Designing a minibinder against a DUF305 domain-containing protein

The target is a DUF305 domain-containing protein from Pseudomonadota: MTKTKTLIATALIASVGGWGAMTLASSHDGHGNHGQIDHGAMHGADHGAQGDIPADASPSTRAYMEANEAMHTGMAIEFTGDADVDFAKGMIPHHEGAIAMAQIVLQHGEDPETRALAMEIIAAQESEIAFLRDWLAARGH

The starting design is a 77-residue minibinder: QSMAETYRRSFDIALDAYKKYGNVDGVFKIAAIIVDQGEYSSLLPEQKKALKEFLKKNADKDPEKAEYIIEEIKKQE

Structure prediction before any mutation:
Amino acid sequence: MTKTKTLIATALIASVGGWGAMTLASSHDGHGNHGQIDHGAMHGADHGAQGDIPADASPSTRAYMEANEAMHTGMAIEFTGDADVDFAKGMIPHHEGAIAMAQIVLQHGEDPETRALAMEIIAAQESEIAFLRDWLAARGH
Amino acid sequence: QSMAETYRRSFDIALDAYKKYGNVDGVFKIAAIIVDQGEYSSLLPEQKKALKEFLKKNADKDPEKAEYIIEEIKKQE
Repeated sequence: MTKTKTLIATALIASVGGWGAMTLASSHDGHGNHGQIDHGAMHGADHGAQGDIPADASPSTRAYMEANEAMHTGMAIEFTGDADVDFAKGMIPHHEGAIAMAQIVLQHGEDPETRALAMEIIAAQESEIAFLRDWLAARGH
Repeated sequence: QSMAETYRRSFDIALDAYKKYGNVDGVFKIAAIIVDQGEYSSLLPEQKKALKEFLKKNADKDPEKAEYIIEEIKKQE
């Protein structure tokens, strides 16, 4: 009898596994070319951070690359050692990245099947973020 | 499995999270997409009413999205 709502939520949760993103997020450390101490003075690489996006990138490619950068930064969380708390804290920025990518495909994509999935991703993952934030708050996090 | 059903389902999910947790961002995002696609008429009458009440209560939390959604609703009504 009650069928469609439950299946959609379950499928979206499973599709957010984030497997590749998690592995790469831990490689943040070396950003830096910060051996140099004249640090900000010249900011010799002050446009280098954006130099990773090709000047001729399409609007959608640029948007995806920017979304990936923001997600990578947000996932640099400090682990507490509590697996439930660390799951909640890590899944929020991961979901925010997935929502951003879904918004991009709705803005630039044309295929009705991927656009429908993107709508469902946004709705489900905003609801999951709301749950996770409430769950954390209830536990003093 | 029409896009209209997708919009209705997605709006209900966002509205439930707002009612349960106070998440305004989900309703703003989903509503903005629906009107951007010209699909306000795909919402059920009670969903349209709920969206208008949401906008009245929460416009100050995202004034740019609220203004855009309100203007698109007027065009699509």

The site is a helical surface whose center, the target's Ala116, Met119, Ile122 and Ala123, is nonpolar. Around it lie the charged Arg115, Glu120 and Glu126, and farther along come Ser127, Ala130, Phe131 and Asp134. The binder covers this surface with its first two helices and the loop between them. Below, residues numbered 99 and up are the target's, and lower numbers are the binder's unless stated otherwise.

Every structure and every effect on binding here comes from computation, not experiment. Each mutant is built on the running best, initially the starting design, and compared with it.

1. Following I13V/A17D/Y21Q/I30M, the complex is predicted to show greatly impaired binding. In the starting design, Ile13, Ala17 and Tyr21 line helix 1, meeting Ala123, Ser127 and the Ala130/Phe131/Asp134 patch respectively. Ile30 on helix 2 covers Met119, Ile122 and Ala123. The mutant cannot be placed reliably on the target, so its contacts cannot explain the loss.

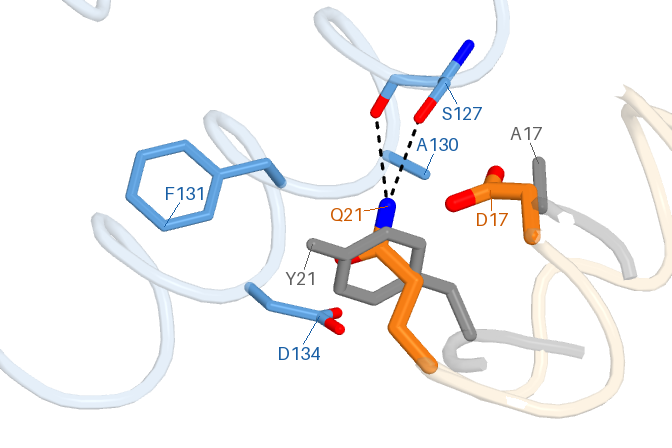
Y21Q and A17D near the target's Ser127, Ala130, Phe131 and Asp134, with old side chains gray, new ones orange and target residues blue. Each close-up shows one of several predicted models, with close polar atoms joined by dashes; the text goes by what most predictions agree on, which may be fewer bonds.

2. The status of I13V/Y21N/D25P/I30M is predicted affinity far below the running best. Val13 and Met30 keep their predecessors' partners, but Asn21 only grazes Ser127, giving up the patch that tyrosine covers. Pro25 loses a faint contact with Glu126, and Asn23 loses its hydrogen bond to that side chain. Removing the aromatic ring is a plausible cause, though proline may also disturb helix 2.

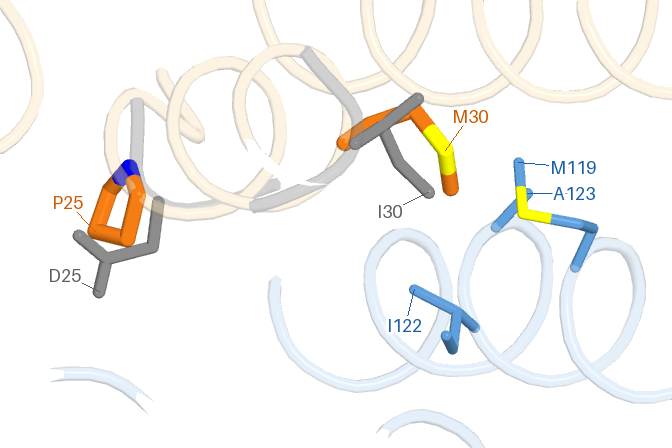
I30M and D25P, with the old binder laid onto the new pose and the target's Met119, Ile122 and Ala123.

3. M3F/R9M/I13V/K29R leaves the design a much weaker binder in the prediction. In the running best, Met3 rests on Ala116, while Arg9 and Lys29 form salt bridges with Glu120 and Glu126. Methionine cannot replace the charge of Arg9, which may matter, but no dependable complex emerges to confirm that.

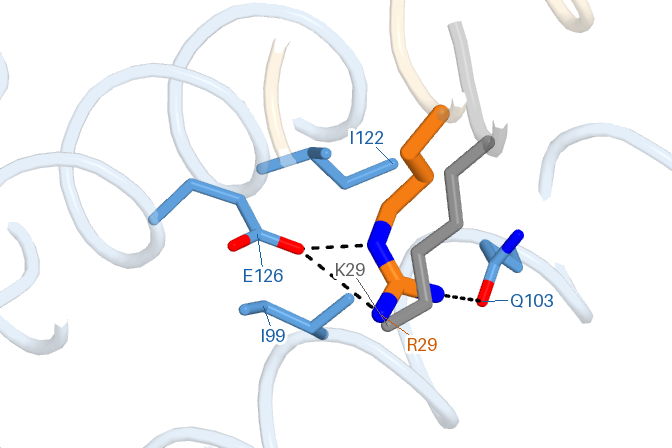
K29R beside the target's Ile99, Gln103, Ile122 and Glu126.

4. With R9L/I13M/N23K/K29Y in place, the binder is expected to bind far worse. These substitutions remove both salt-bridging side chains, along with the loop asparagine that hydrogen-bonds to the side chain and backbone of Glu126. The new binding mode is uncertain, but the two target glutamates plausibly lose well-placed partners.

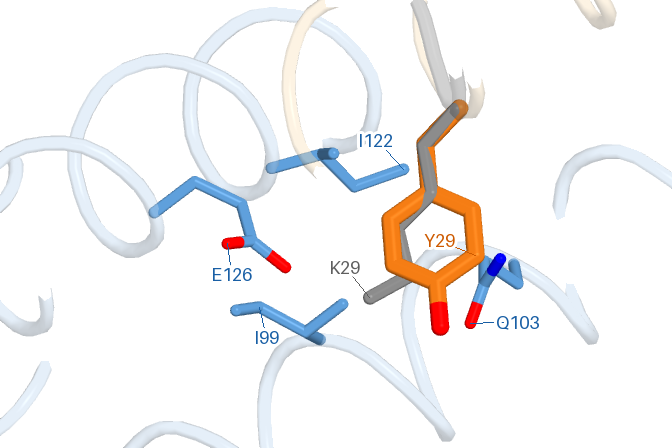
K29Y laid onto the earlier pose, near the target's Ile99, Gln103, Ile122 and Glu126.

5. If Y7T/S10Y/I13V/I30N is tested, it is predicted to come out far behind the running best. Tyr7 and Ile30 originally lie against Met119, while Ser10 skims Met119, Glu120 and Ala123. A polar Asn30 would suit this nonpolar center poorly, and Tyr10 could crowd it, although the modelled complex is too uncertain to show either effect.

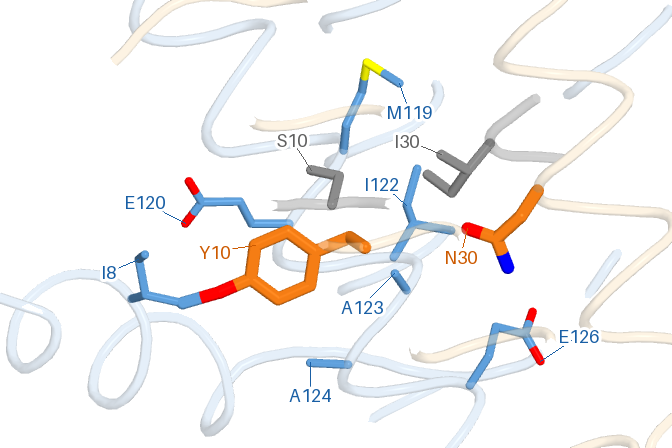
S10Y and I30N among target residues including Met119, Glu120, Ile122 and Ala123.

6. Applied to this binder, M3H/S10G/I13M/A17K is predicted to be highly detrimental. His3 leaves Ala116, Met13 meets Glu120 instead of Ala123, and Lys17 stays on Ser127. The binder shifts, gaining a hydrogen bond from Tyr7 to Arg115 but pulling Tyr21 off its patch and bringing Asp25 near the similarly charged Glu126. Glycine may also make helix 1 less stable.

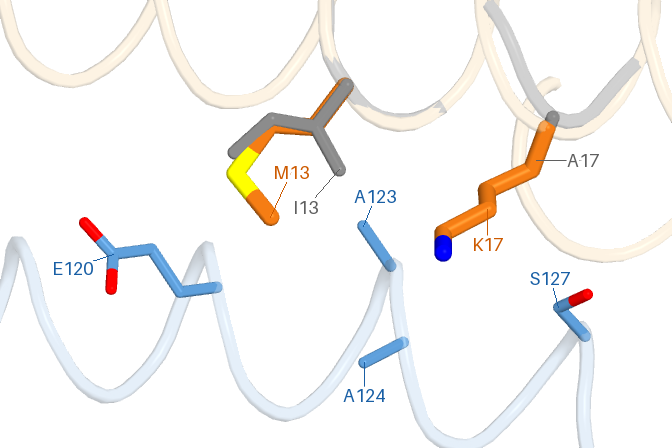
I13M and A17K, with the old binder laid onto the new pose and the target's Glu120, Ala123, Ala124 and Ser127.

7. Following R9E/S10L/A17V/Q37D, computed binding falls sharply. Asp37 on helix 2 turns a hydrogen bond with Arg115 into a salt bridge, Leu10 presses against Met119 and Glu120, and Val17 keeps Ser127. However, Glu9 forfeits the bridge to Glu120, and the binder moves, lifting Met3 and Thr6 off their partners. These losses appear to outweigh any gains.

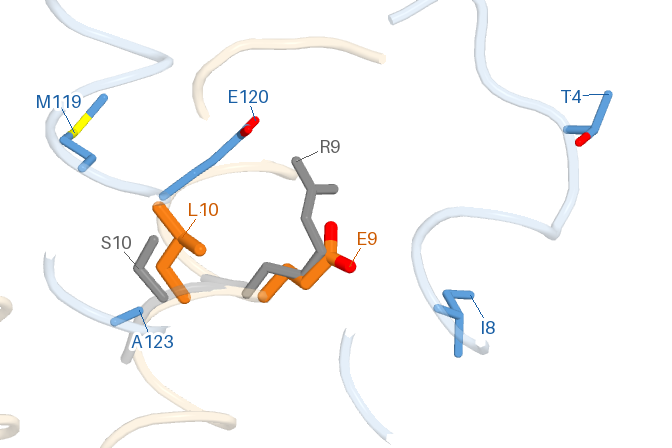
S10L and R9E near the target's Met119, Glu120 and Ala123.

8. For I13V/N23D, predicted affinity is greatly diminished versus the running best. The binder shifts, although Val13 still reaches Ala123 and Asp23 still reaches Ala130. Where Asn23 offers hydrogen bonds to Glu126, aspartate presents a negative charge. Repulsion is a likely explanation, but the valine may contribute.

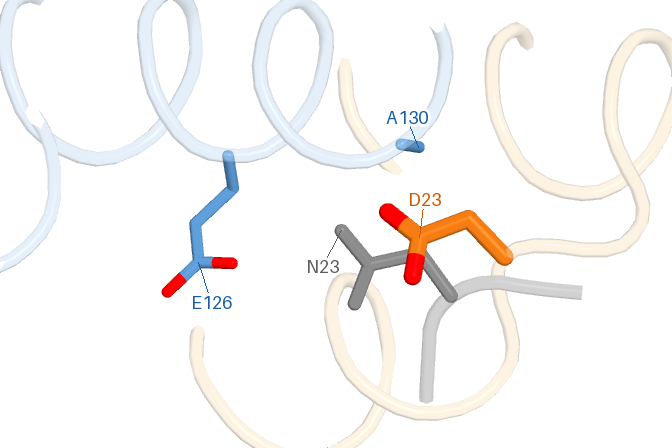
N23D beside the target's Glu126 and Ala130.

9. Y21D/K29S is predicted to leave a far weaker binder. Asp21 makes no lasting contact with the target, and Ser29 offers Glu126 a hydrogen bond in place of a salt bridge. As the binder repositions, Ala17 leaves Ser127 and Asn23 loses its hydrogen bonds to Glu126. The shorter side chains seem unable to hold this end of the interface.

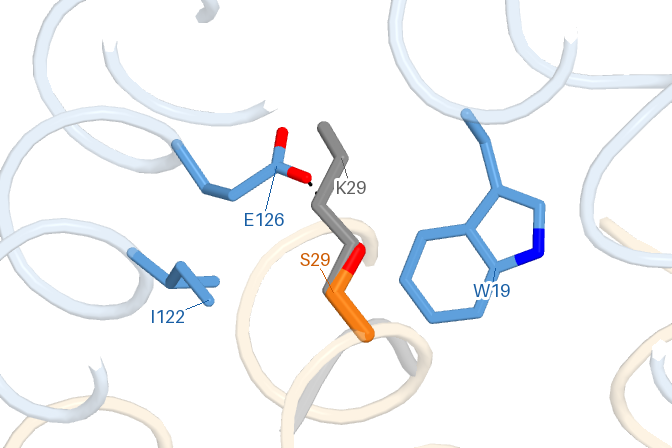
K29S, with the old binder laid onto the new pose and the target's Trp19, Ile122 and Glu126.

10. With R9E/S10D/A17G/Q37R in place, modelled binding is much worse. No trustworthy arrangement emerges, but the starting contacts suggest a charge mismatch. Glu9 and Asp10 would sit near Glu120, while Arg37 would face Arg115, to which Gln37 hydrogen-bonds.

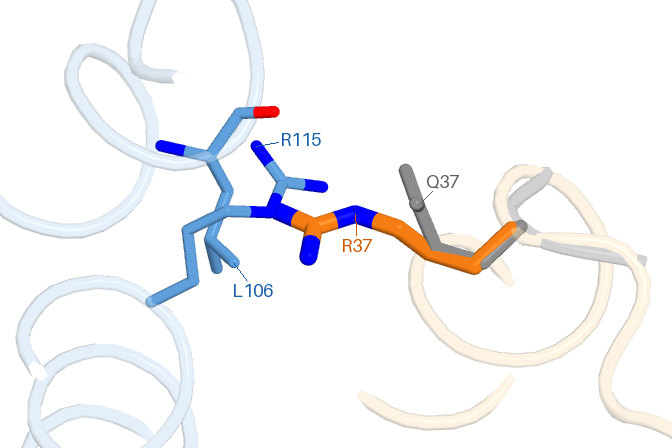
Q37R laid onto the earlier pose, near the target's Leu106 and Arg115.

11. If Q37D/K75E is tested, it is expected to come out ahead of the running best. Asp37 replaces the hydrogen bond to Arg115 with a salt bridge, and Ser10 and Ile34 settle against Met119. Position 75, on helix 4, has no persistent target contact before or after. The new charge pair is the likelier cause, though it is not isolated, and mutant 7 shows that it cannot offset every loss. Both substitutions carry forward.

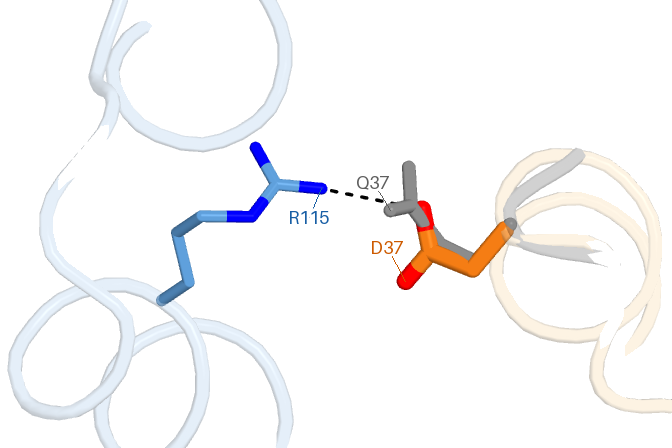
Q37D and the target's Arg115, with the old binder laid onto the new pose.

12. Applied to the new running best, S10Y/I34Y is predicted to harm binding severely. Both original residues touch Met119, one from each helix. The mutant has no reliable placement, so crowding is only an inference, but two aromatic rings may be more than this space can take.

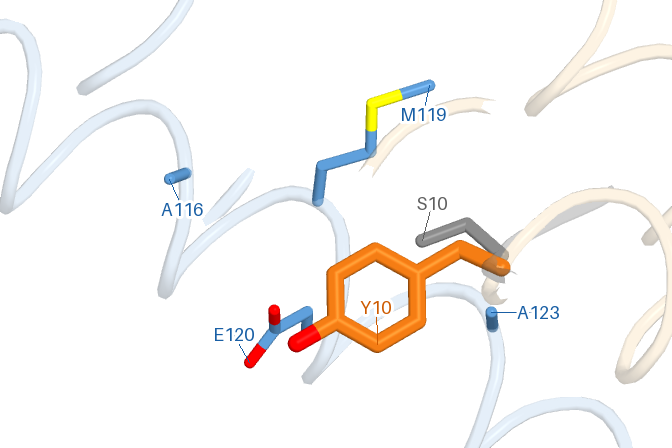
S10Y laid onto the earlier pose, near the target's Ala116, Met119, Glu120 and Ala123.

13. Following T6I/A17S, the complex shows much poorer predicted binding. In the running best, Thr6 lies against Ala116 and Glu120, whereas Ile6 keeps only Glu120 and the binder shifts. Ser17 retains the contact with Ser127. The extra bulk of isoleucine or the lower helix propensity of serine could be responsible, but these modest contact changes do not explain so large a drop.

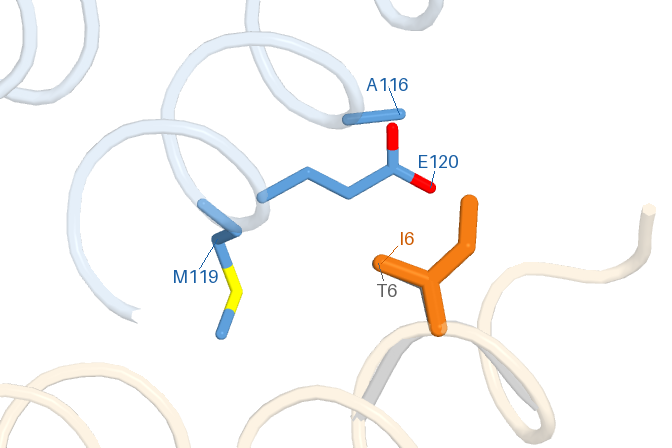
T6I, with the old binder laid onto the new pose and the target's Ala116, Met119 and Glu120.

14. T6V/I33V leaves the design a stronger binder in the prediction. Val6 swaps threonine's hydroxyl for a methyl group and contacts Ala116 and Met119 rather than Ala116 and Glu120. Val33 keeps Leu106 and Met119 with a smaller side chain. Compact nonpolar residues may seat the helices better, even though the accompanying shift costs Ser10 and Ile34 their packing with Met119, and Asn23 its bond to the Glu126 backbone. Both valines carry forward, sharing the credit.

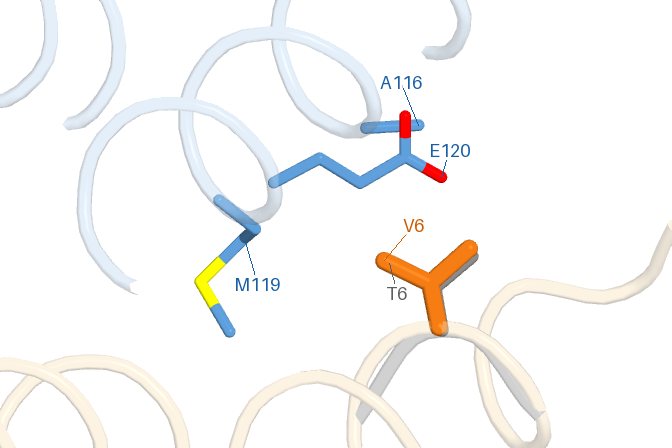
T6V, with the old binder laid onto the new pose and the target's Ala116, Met119 and Glu120.

15. The status of S10T/D16E/N23S/K56E is improved predicted affinity over the running best. Where Ser10 only brushes Met119, Glu120 and Ala123, Thr10 sits firmly against them, suggesting that its extra methyl fills a small gap. Ser23 gives up the hydrogen bond to Glu126 and most of the contact with Ala130, so neither is essential here. Positions 16 and 56, on helices 1 and 3, form no steady target contacts. All four substitutions carry forward, their separate effects unknown.

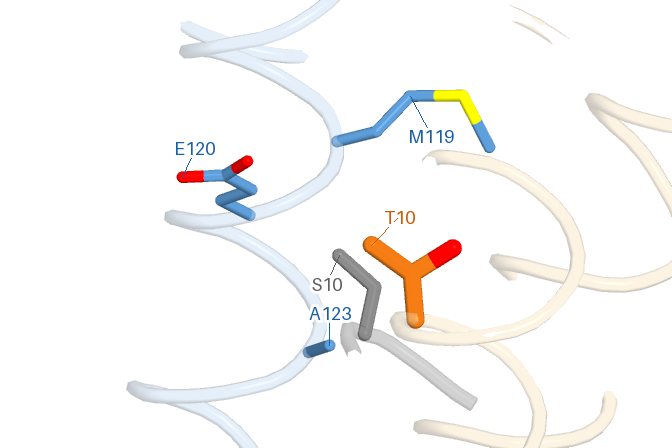
S10T beside the target's Met119, Glu120 and Ala123.

16. With A17L/S23N/K29L/K65Q in place, the binder is expected to bind much worse. Leu29 keeps Gln103 and Ile122 but loses Ile99 and the salt bridge to Glu126. Leu17 extends to Glu126, Asn23 regains its hydrogen bond there, and Gln65 grazes the target's Leu7, Ile8 and Ala11. Meanwhile the binder shifts, separating Tyr21 from Phe131 and Ile30 from Ala123. The lost bridge and disturbed packing probably outweigh the additions.

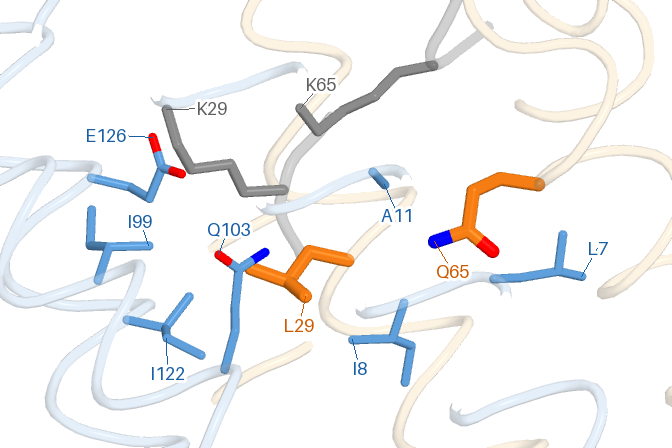
K29L and K65Q with target residues including Leu7, Ile8, Gln103, Ile122 and Glu126.

17. If A17Q/K29R is tested, it is predicted to finish far behind the running best. Arg29 preserves the Glu126 salt bridge but loses Gln103. Gln17 reaches beyond Ser127 to Ala130 and hydrogen-bonds to the Glu126 backbone. Yet the binder moves, and Ile30 again leaves Ala123. As in mutant 16, a larger residue at position 17 may gain local contacts at the expense of the central fit.

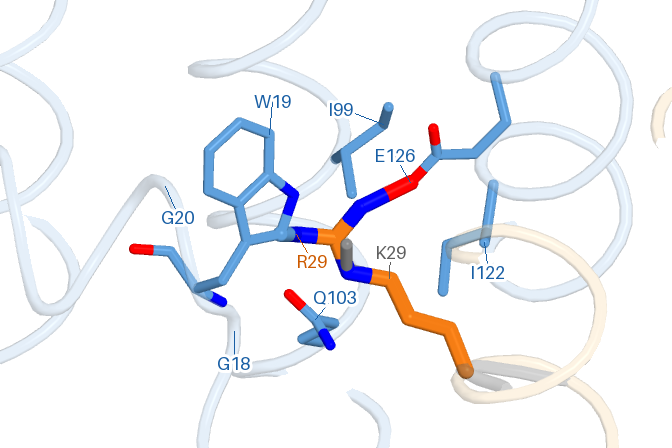
K29R among target residues including Ile99, Gln103, Ile122 and Glu126.

18. Applied to this binder, G26K/I30F is predicted to be strongly detrimental. Gly26 lies just within reach of Glu126, and Ile30 fits against Met119, Ile122 and Ala123. Lysine could in principle pair with the glutamate, but both substitutions add bulk where helix 2 approaches the target. Crowding is plausible, though there is no credible complex to inspect.

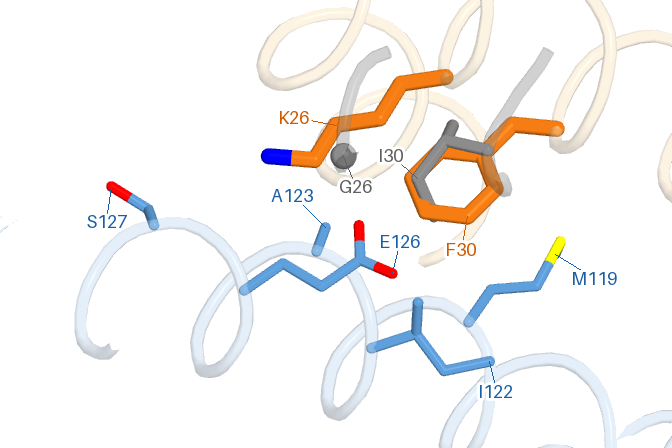
I30F and G26K near the target's Met119, Ile122, Ala123, Glu126 and Ser127.

19. Following I30Y/Q76N, computed binding is severely impaired. The mutant's position on the target is unresolved. Because Gln76 on helix 4 has no lasting target contact, suspicion falls on Tyr30, whose large ring and hydroxyl seem ill suited to the nonpolar spot that isoleucine fills.

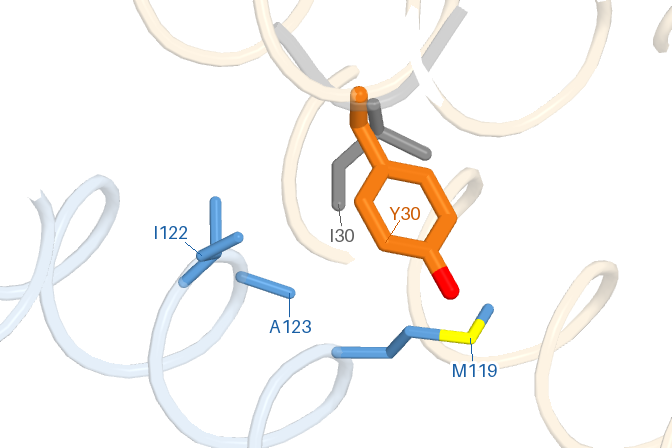
I30Y beside the target's Met119, Ile122 and Ala123.

The best design overall is mutant 15, which carries T6V/S10T/D16E/N23S/I33V/Q37D/K56E/K75E relative to the start. Its interface is modelled with confidence, and its predicted binding is far better than that of the starting design.

Its sequence is: QSMAEVYRRTFDIALEAYKKYGSVDGVFKIAAVIVDDGEYSSLLPEQKKALKEFLEKNADKDPEKAEYIIEEIKEQE

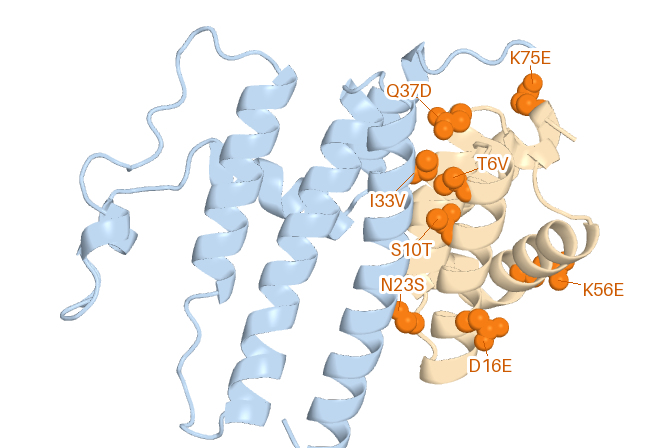
The final complex, with the target pale blue, the binder pale orange and side chains that differ from the start as orange spheres.

At the center of this target, the predictions favor compact, mostly nonpolar side chains. Ile30 covers Met119, Ile122 and Ala123, while Val6, Thr10 and Val33 gather around Met119. Met3, Tyr7 and Ile13 complete the surface against Ala116, Met119 and Ala123. Farther along, the favored arrangement is a small Ala17 opposite Ser127 and an aromatic Tyr21 across Ala130, Phe131 and Asp134.

Around the rim, they favor complementary charges: Arg9 for Glu120, Lys29 for Glu126 and Asp37 for Arg115. The match need not be perfect, since Asp25 remains close to Glu126 in the final design.

The predictions argue against aromatic rings at positions 10 and 30, larger residues at 17, short polar replacements for Tyr21, an acid at 23 and loss of the salt bridges. Every mutant that replaces Ile13 also fares poorly. Because substitutions always come in groups here, these are patterns rather than isolated effects. Together they favor small adjustments that preserve the close fit around Met119 and Ala123 while keeping the surrounding charges paired.